Side-chain substitutions in a nanobody designed against tryptophanase

The target is a Mycobacteriaceae tryptophanase, or possibly one domain of it, with the sequence: MKATDRPRESTLAWDLIDHVREHLTDGERNTAFIALGVEDYPPVFRCVLEVVVRERISLPEEMVGQLRGWLEDYDRHRDFGTILARALGEPSS

The binder is a nanobody (VHH) that starts from the sequence: QLQLVESGGGLVQAGGSMRLSCAASRNIDSYFAGWHRQAPGKQRELVAKIFLDDTGYADSVKGRFTISRDNTKNTVYLQMNSLKVEDTAVYYCAAIDRYDFQRYWGQGTQVTVSS

In silico complex, binder last:
Amino acid sequence: MKATDRPRESTLAWDLIDHVREHLTDGERNTAFIALGVEDYPPVFRCVLEVVVRERISLPEEMVGQLRGWLEDYDRHRDFGTILARALGEPSS
Amino acid sequence: QLQLVESGGGLVQAGGSMRLSCAASRNIDSYFAGWHRQAPGKQRELVAKIFLDDTGYADSVKGRFTISRDNTKNTVYLQMNSLKVEDTAVYYCAAIDRYDFQRYWGQGTQVTVSS
């Protein structure tokens, strides 16, 4: 992860949290905000996607596109494929 | 809206000590707070964090730096002991609101460690 990628990844992480924040449990809120604080964004994405699956939240298509673009670096974030598919309603969950 | 102001930086000899302060414009008891640093030509790195009573440190400063806070003064501290030339950097205070997820930065304070 390079400095030029951090603003896009950071913006997405903050936007996703804002989208689901009213649905976060206290534990999820703590996980997400600590991860944001240390600028470690994959745990934020994982947290949000788990909330989206649990609560059946619709993600805006813009956010879906940004998540798919972020996953192009999958070798750094390889634990997301299954949960992203589930969050999008795809059969591989 | 939240303002963070760092102070306490300056010039110090290697092996010396220095205490940085980060004064917040309002109560930050529920915030994640941290100290970051950026040395010339390097990326900014988190060196210490505090949330409630949970603290953490980068390996490069563990045992030498201590983060703490005084909630009655809305202030977060970084006590830096056994300073090394490699600790030379601009030090930034940062805080994140747990509920609206807003991130705030101070303007930074220079720490220069001479041999």

The site is mostly helical. It comprises target T4, P7, S10, W14, I17, R21, R29, N30, A32, F33, I34, L36, G37 and V38 in helices, with L24 and E39 in loops. Numbering runs sequentially along each chain and follows no antibody scheme. All structures and effects on binding described here are computed, and none is measured.

Each variant is built on the best design so far, called the template, and is compared with it. The first template is the starting nanobody, which has no reliably predicted position on the target.

The first variant combines Y31->K in CDR1 with F101->Y and R103->Y in CDR3, and the modelled interaction gets weaker. The substitutions move a positive charge from one binder loop to the other and make CDR3 more aromatic. Neither design is placed with confidence, so no contact can explain the loss, and the template stays.

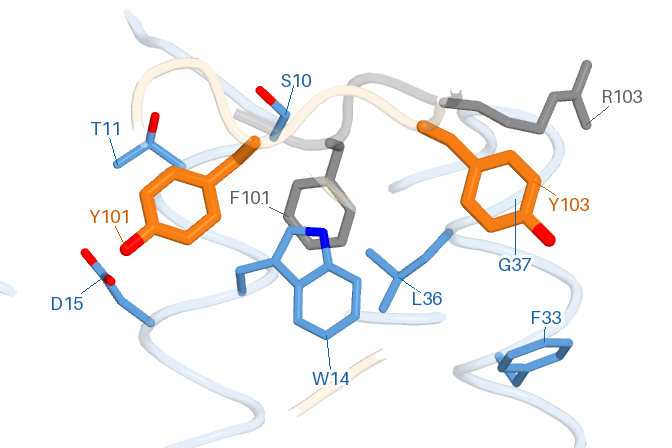
Binder F101->Y and R103->Y near target W14, F33 and L36, with the old binder laid onto the new pose, old side chains in gray, new ones in orange and target residues in blue. Throughout, dashed lines are the polar contacts of just the one model drawn; some don't hold up in repeat predictions, and the text doesn't count them.

R98->A, alone in CDR3, weakens the modelled interaction. Alanine removes a long, charged side chain able to donate hydrogen bonds. This suggests that the arginine contributes something, although the placement is too uncertain to identify a partner for it.

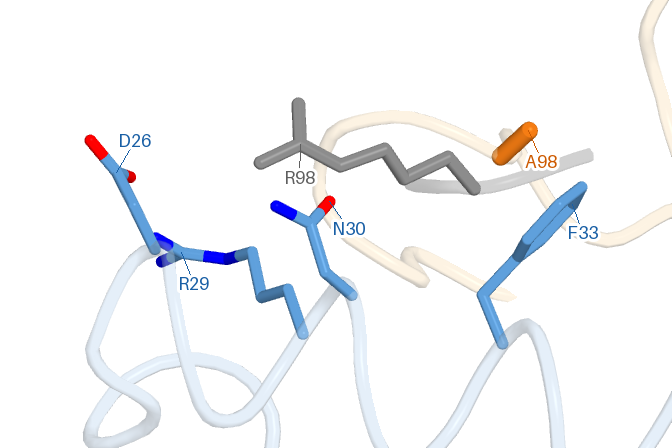
Binder R98->A with target D26, R29, N30 and F33.

With D100->T in CDR3, the modelled interaction is about as strong as before. An acidic side chain gives way to a neutral, branched one at no apparent cost, but the binder still has no dependable pose. The template keeps its aspartate.

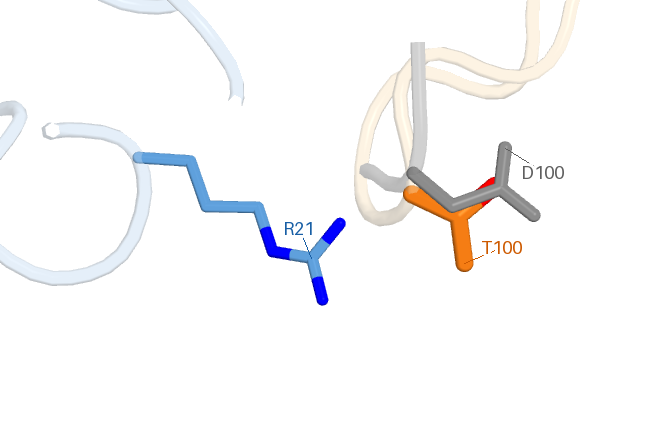
Binder D100->T with target R21.

Pairing F32->V in CDR1 with R98->K in CDR3 makes the modelled interaction weaker. Valine is much smaller than phenylalanine, and lysine keeps the charge of arginine without its flat guanidinium group. Either could be responsible, and there are no trustworthy contacts to decide between them.

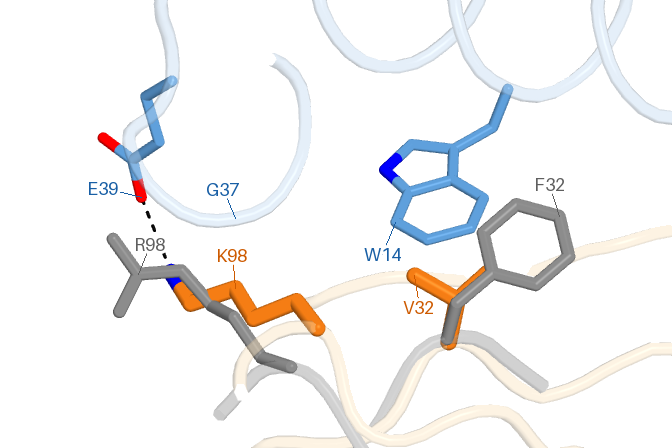
Binder F32->V and R98->K near target W14, G37 and E39, with the old binder laid onto the new pose.

F32->L together with Y99->T leaves the modelled interaction essentially unchanged. CDR1 and CDR3 each lose an aromatic ring, and neither substitution is kept. Because the pose remains unresolved, this tolerance says little about what the positions would need in a defined interface.

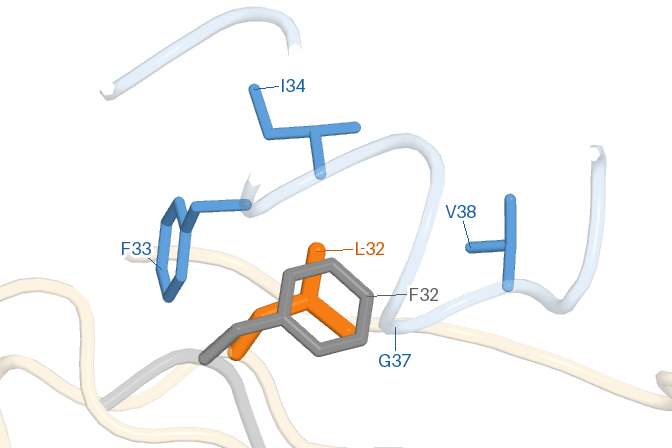
Binder F32->L with target F33, I34, G37 and V38.

When R98->K is combined with R103->T, the modelled interaction gets weaker. Both CDR3 arginines are replaced and the loop loses a positive charge. The uncertain structure offers no explanation, and the effects of the two substitutions cannot be separated.

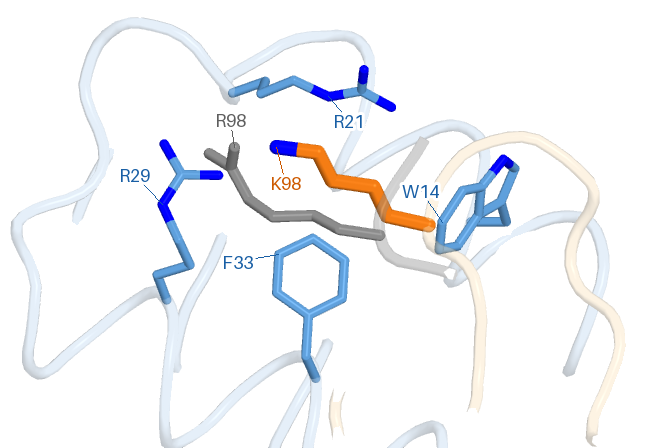
Binder R98->K near target W14, R21, R29 and F33, with the old binder laid onto the new pose.

A variant carrying Y31->L, I96->V and F101->H has a weaker modelled interaction. It removes a ring from CDR1, while in CDR3 it shortens one hydrophobic side chain and makes another more polar. Loss of nonpolar surface in CDR3 is a possible cause, but there is no reliable pose to check it against.

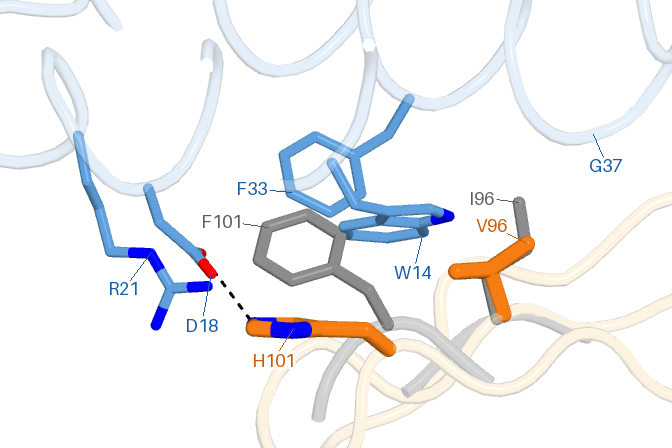
Binder I96->V and F101->H near target W14, D18, R21 and F33, with the old binder laid onto the new pose.

R103->S by itself makes the modelled interaction weaker. Here the loss belongs to binder position 103 alone, which suggests that a short polar side chain cannot stand in for arginine. The contacts remain unknown, and the starting nanobody is still the template.

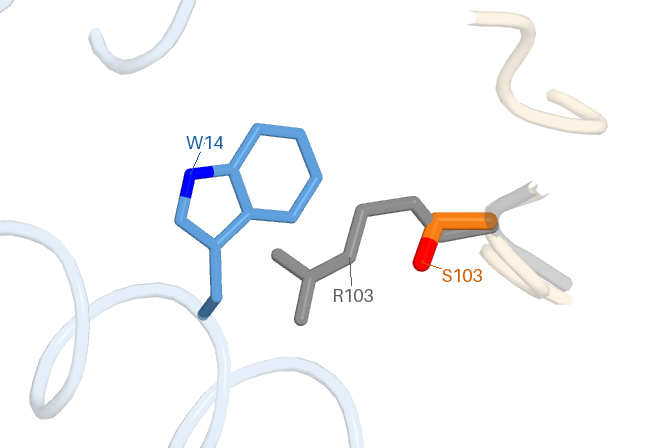
Binder R103->S beside target W14, with the old binder laid onto the new pose.

With A33->V in CDR1 and F101->L in CDR3, the modelled interaction becomes much stronger. The binder now takes up a well-defined position. Its L101 lies against target I17, R29 and F33, and the backbone of L101 forms a hydrogen bond with target R21. Binder V33 makes no consistent contact with the target.

A branched aliphatic side chain plausibly fits among these helical residues better than the rings of phenylalanine, tyrosine or histidine. However, V33 could help indirectly by supporting the binder's loops, so the credit belongs to the pair. Both are carried forward in the new template.

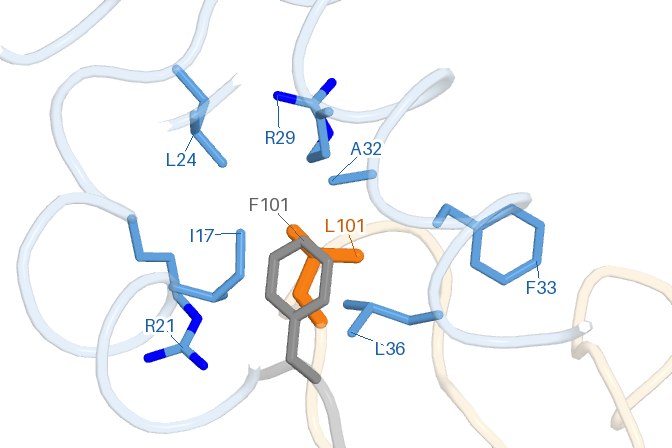
Binder F101->L with target I17, R21, L24, R29 and F33.

Introducing I96->V and R103->M makes the modelled interaction much weaker. In the template, binder I96 sits against the hydrophobic target residues W14, F33 and L36, and binder R103 also rests on W14. The variant can no longer be placed reliably. Valine is a carbon shorter than isoleucine, and methionine lacks the cationic group that suits an aromatic face, so either may loosen the hold on the tryptophan. Neither is adopted.

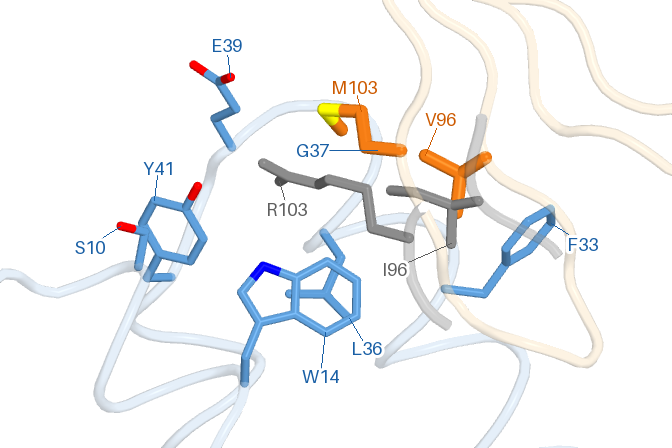
Binder I96->V and R103->M with target S10, W14, F33 and L36.

F32->L combined with R98->I greatly weakens the modelled interaction. Before the change, binder F32 covers target F33, G37 and V38, while binder R98 forms a hydrogen bond with target N30 and lies against target F33. Afterwards the pose is uncertain. The isoleucine side chain cannot make that hydrogen bond, and leucine offers less flat surface than phenylalanine, but this variant does not show how the loss divides between them.

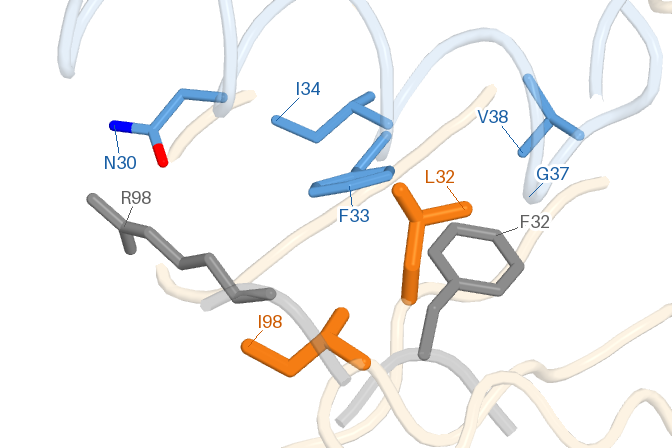
Binder F32->L and R98->I with target N30, F33, G37 and V38.

The pair F32->W and I96->M gives a weaker modelled interaction. Binder M96 reaches target W14, F33 and L36, as isoleucine does. Binder W32 still meets target F33 and G37 and adds a hydrogen bond to the G37 backbone, but it loses target V38. In CDR2, binder F51 also loses its contact with target I34. The larger ring may disturb neighbouring packing by more than the hydrogen bond repays, or flexible methionine may fit less snugly. The template is retained.

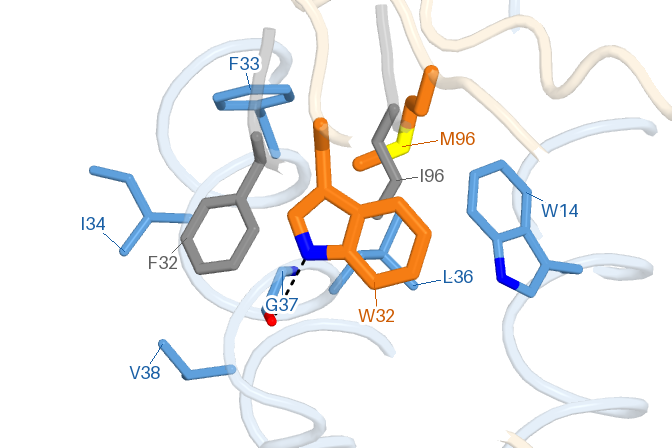
Binder F32->W and I96->M with target W14, F33, I34, L36, G37 and V38.

Q102->R in CDR3 makes the modelled interaction stronger. The binder's glutamine only grazes target W14 and R21, whereas the arginine lies against R21. This brings like charges close together, which would ordinarily be unfavorable. Arginines can nevertheless associate through their aliphatic stems or stacked guanidinium groups, and the added packing may outweigh the repulsion here. R102 becomes part of the template.

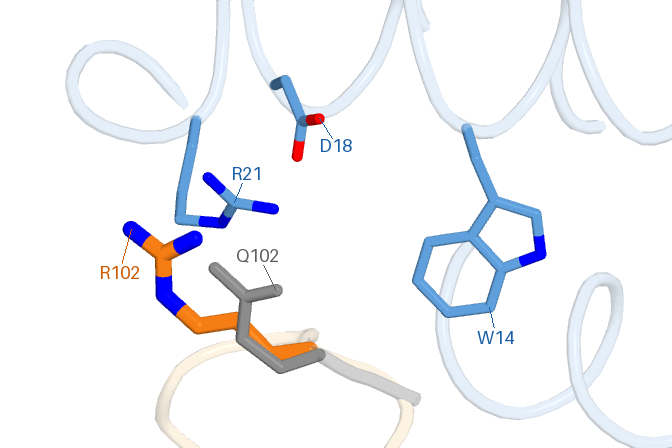
Binder Q102->R with target W14, D18 and R21.

After D53->T in CDR2, the modelled interaction stays about the same. Neither side chain touches the target consistently, which fits the indifference to losing this charge. The substitution is not carried forward.

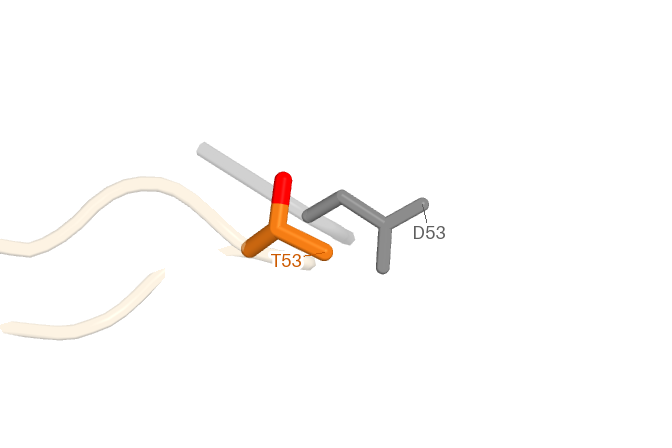
Binder D53->T, with no target residue near enough to be drawn.

Combining I28->L and S30->D in CDR1 with D54->S in CDR2 strengthens the modelled interaction. Binder positions 28 and 54 have no lasting contact with the target before or after, and position 30 only brushes target F33 as either serine or aspartate. The contacts therefore do not explain the gain. Loop conformation or charge distribution may be involved, and all three substitutions enter the template without individual credit.

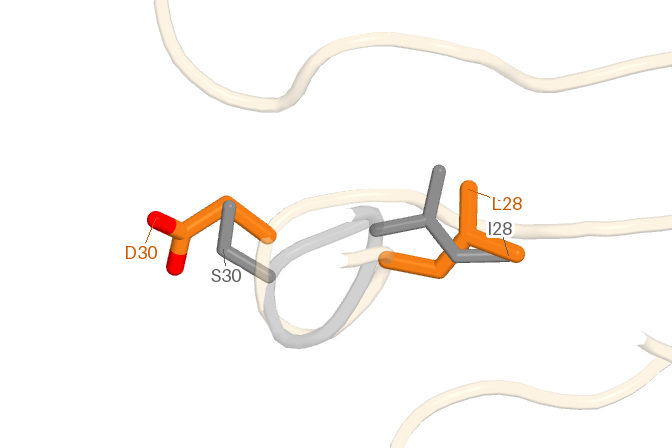
Binder I28->L and S30->D, with no target residue near enough to be drawn.

With R103->I alone, the modelled interaction gets much weaker. The binder's arginine lies against target W14, and once it is replaced no dependable pose remains. Hydrophobic character alone does not seem to satisfy this tryptophan. A reasonable inference is that arginine's reach and flat, positively charged tip suit the indole ring. That agrees with the earlier loss for serine, and with those for tyrosine, threonine and methionine in combination with other substitutions. The template keeps R103.

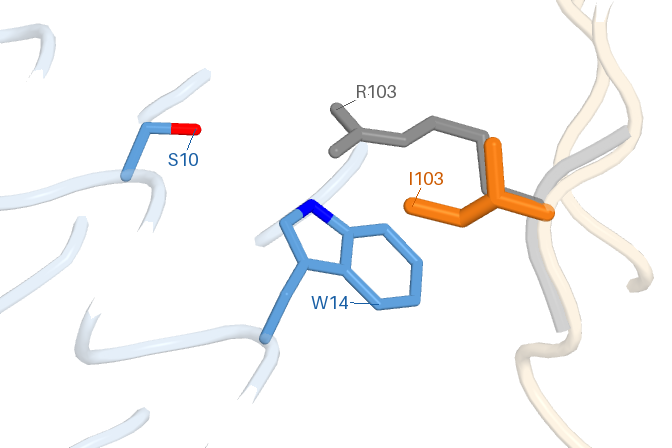
Binder R103->I near target S10 and W14, with the variant laid onto the earlier design's pose.

F32->L, now made on its own, leaves the modelled interaction much weaker. Binder F32 rests on target F33, G37 and V38, whereas L32 meets target W14, F33 and L36 as the whole nanobody shifts. In the new position, binder H36 touches target W14, binder R44 forms a salt bridge with target D15, and the backbone of binder L46 forms a hydrogen bond with target T11. In exchange, binder Q43, L46 and K49 lose their respective contacts with target P7, E39 and V38.

Glycine leaves the helix backbone exposed at target G37, and a flat phenyl ring lying there may fix the binder's orientation in a way that leucine cannot. The earlier tolerance of F32->L alongside Y99->T is compatible with this, since that template has no settled orientation to lose. F32 stays.

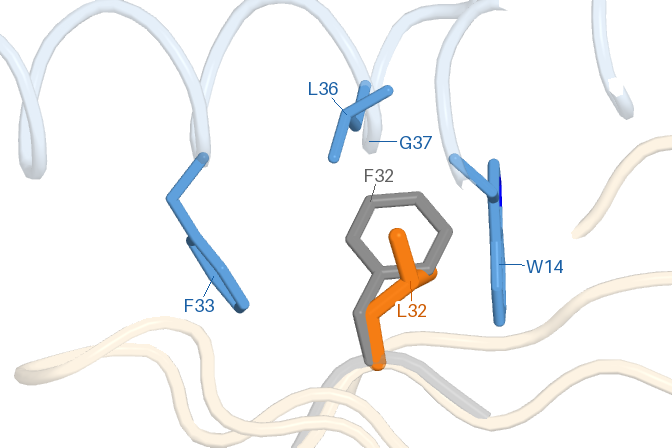
Binder F32->L near target W14, F33, L36 and G37, with the old binder laid onto the new pose.

The best design overall carries I28->L, S30->D, A33->V, D54->S, F101->L and Q102->R. Its modelled interaction is much stronger than that of the starting nanobody, and its interface is predicted with confidence. Its sequence is: QLQLVESGGGLVQAGGSMRLSCAASRNLDDYFVGWHRQAPGKQRELVAKIFLDSTGYADSVKGRFTISRDNTKNTVYLQMNSLKVEDTAVYYCAAIDRYDLRRYWGQGTQVTVSS

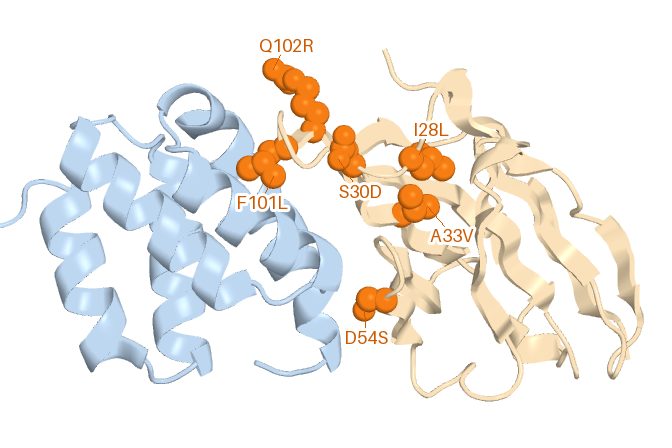
The whole final complex, with the target in pale blue, the binder in pale orange and the side chains that differ from the start as orange spheres.

The predictions favor a binder that covers the hydrophobic helical surface around target W14 and F33 and makes hydrogen bonds along its polar edge. CDR3 carries most of this interface. The favored loop has a branched aliphatic I96 against target W14, F33 and L36, and L101, introduced together with binder V33, against target I17, R29 and F33. It has arginine at 98 for target N30 and F33, at 102 for target R21, and at 103 for target W14. Binder Y99 forms a backbone hydrogen bond with target R29, and binder D100 and L101 do so with target R21, so the path of the loop probably matters as well as its side chains.

Outside CDR3, the predictions favor phenylalanine at binder position 32, over target F33, G37 and V38. Binder F51 adds aromatic packing against target F33 and I34, and binder Q43, L46 and K49 extend the interface, although no alternatives are tested at these four positions.

The clearest substitutions to avoid in the binder are leucine at 32, isoleucine or serine at 103, and alanine at 98, each of which weakens the modelled interaction by itself. Tryptophan at 32, valine or methionine at 96, and polar rings at 101 are disfavored with less certainty, since they appear only in combinations. On this surface, the predictions favor keeping the packing around target W14, F33 and V38 intact over gaining a hydrogen bond or salt bridge at its expense.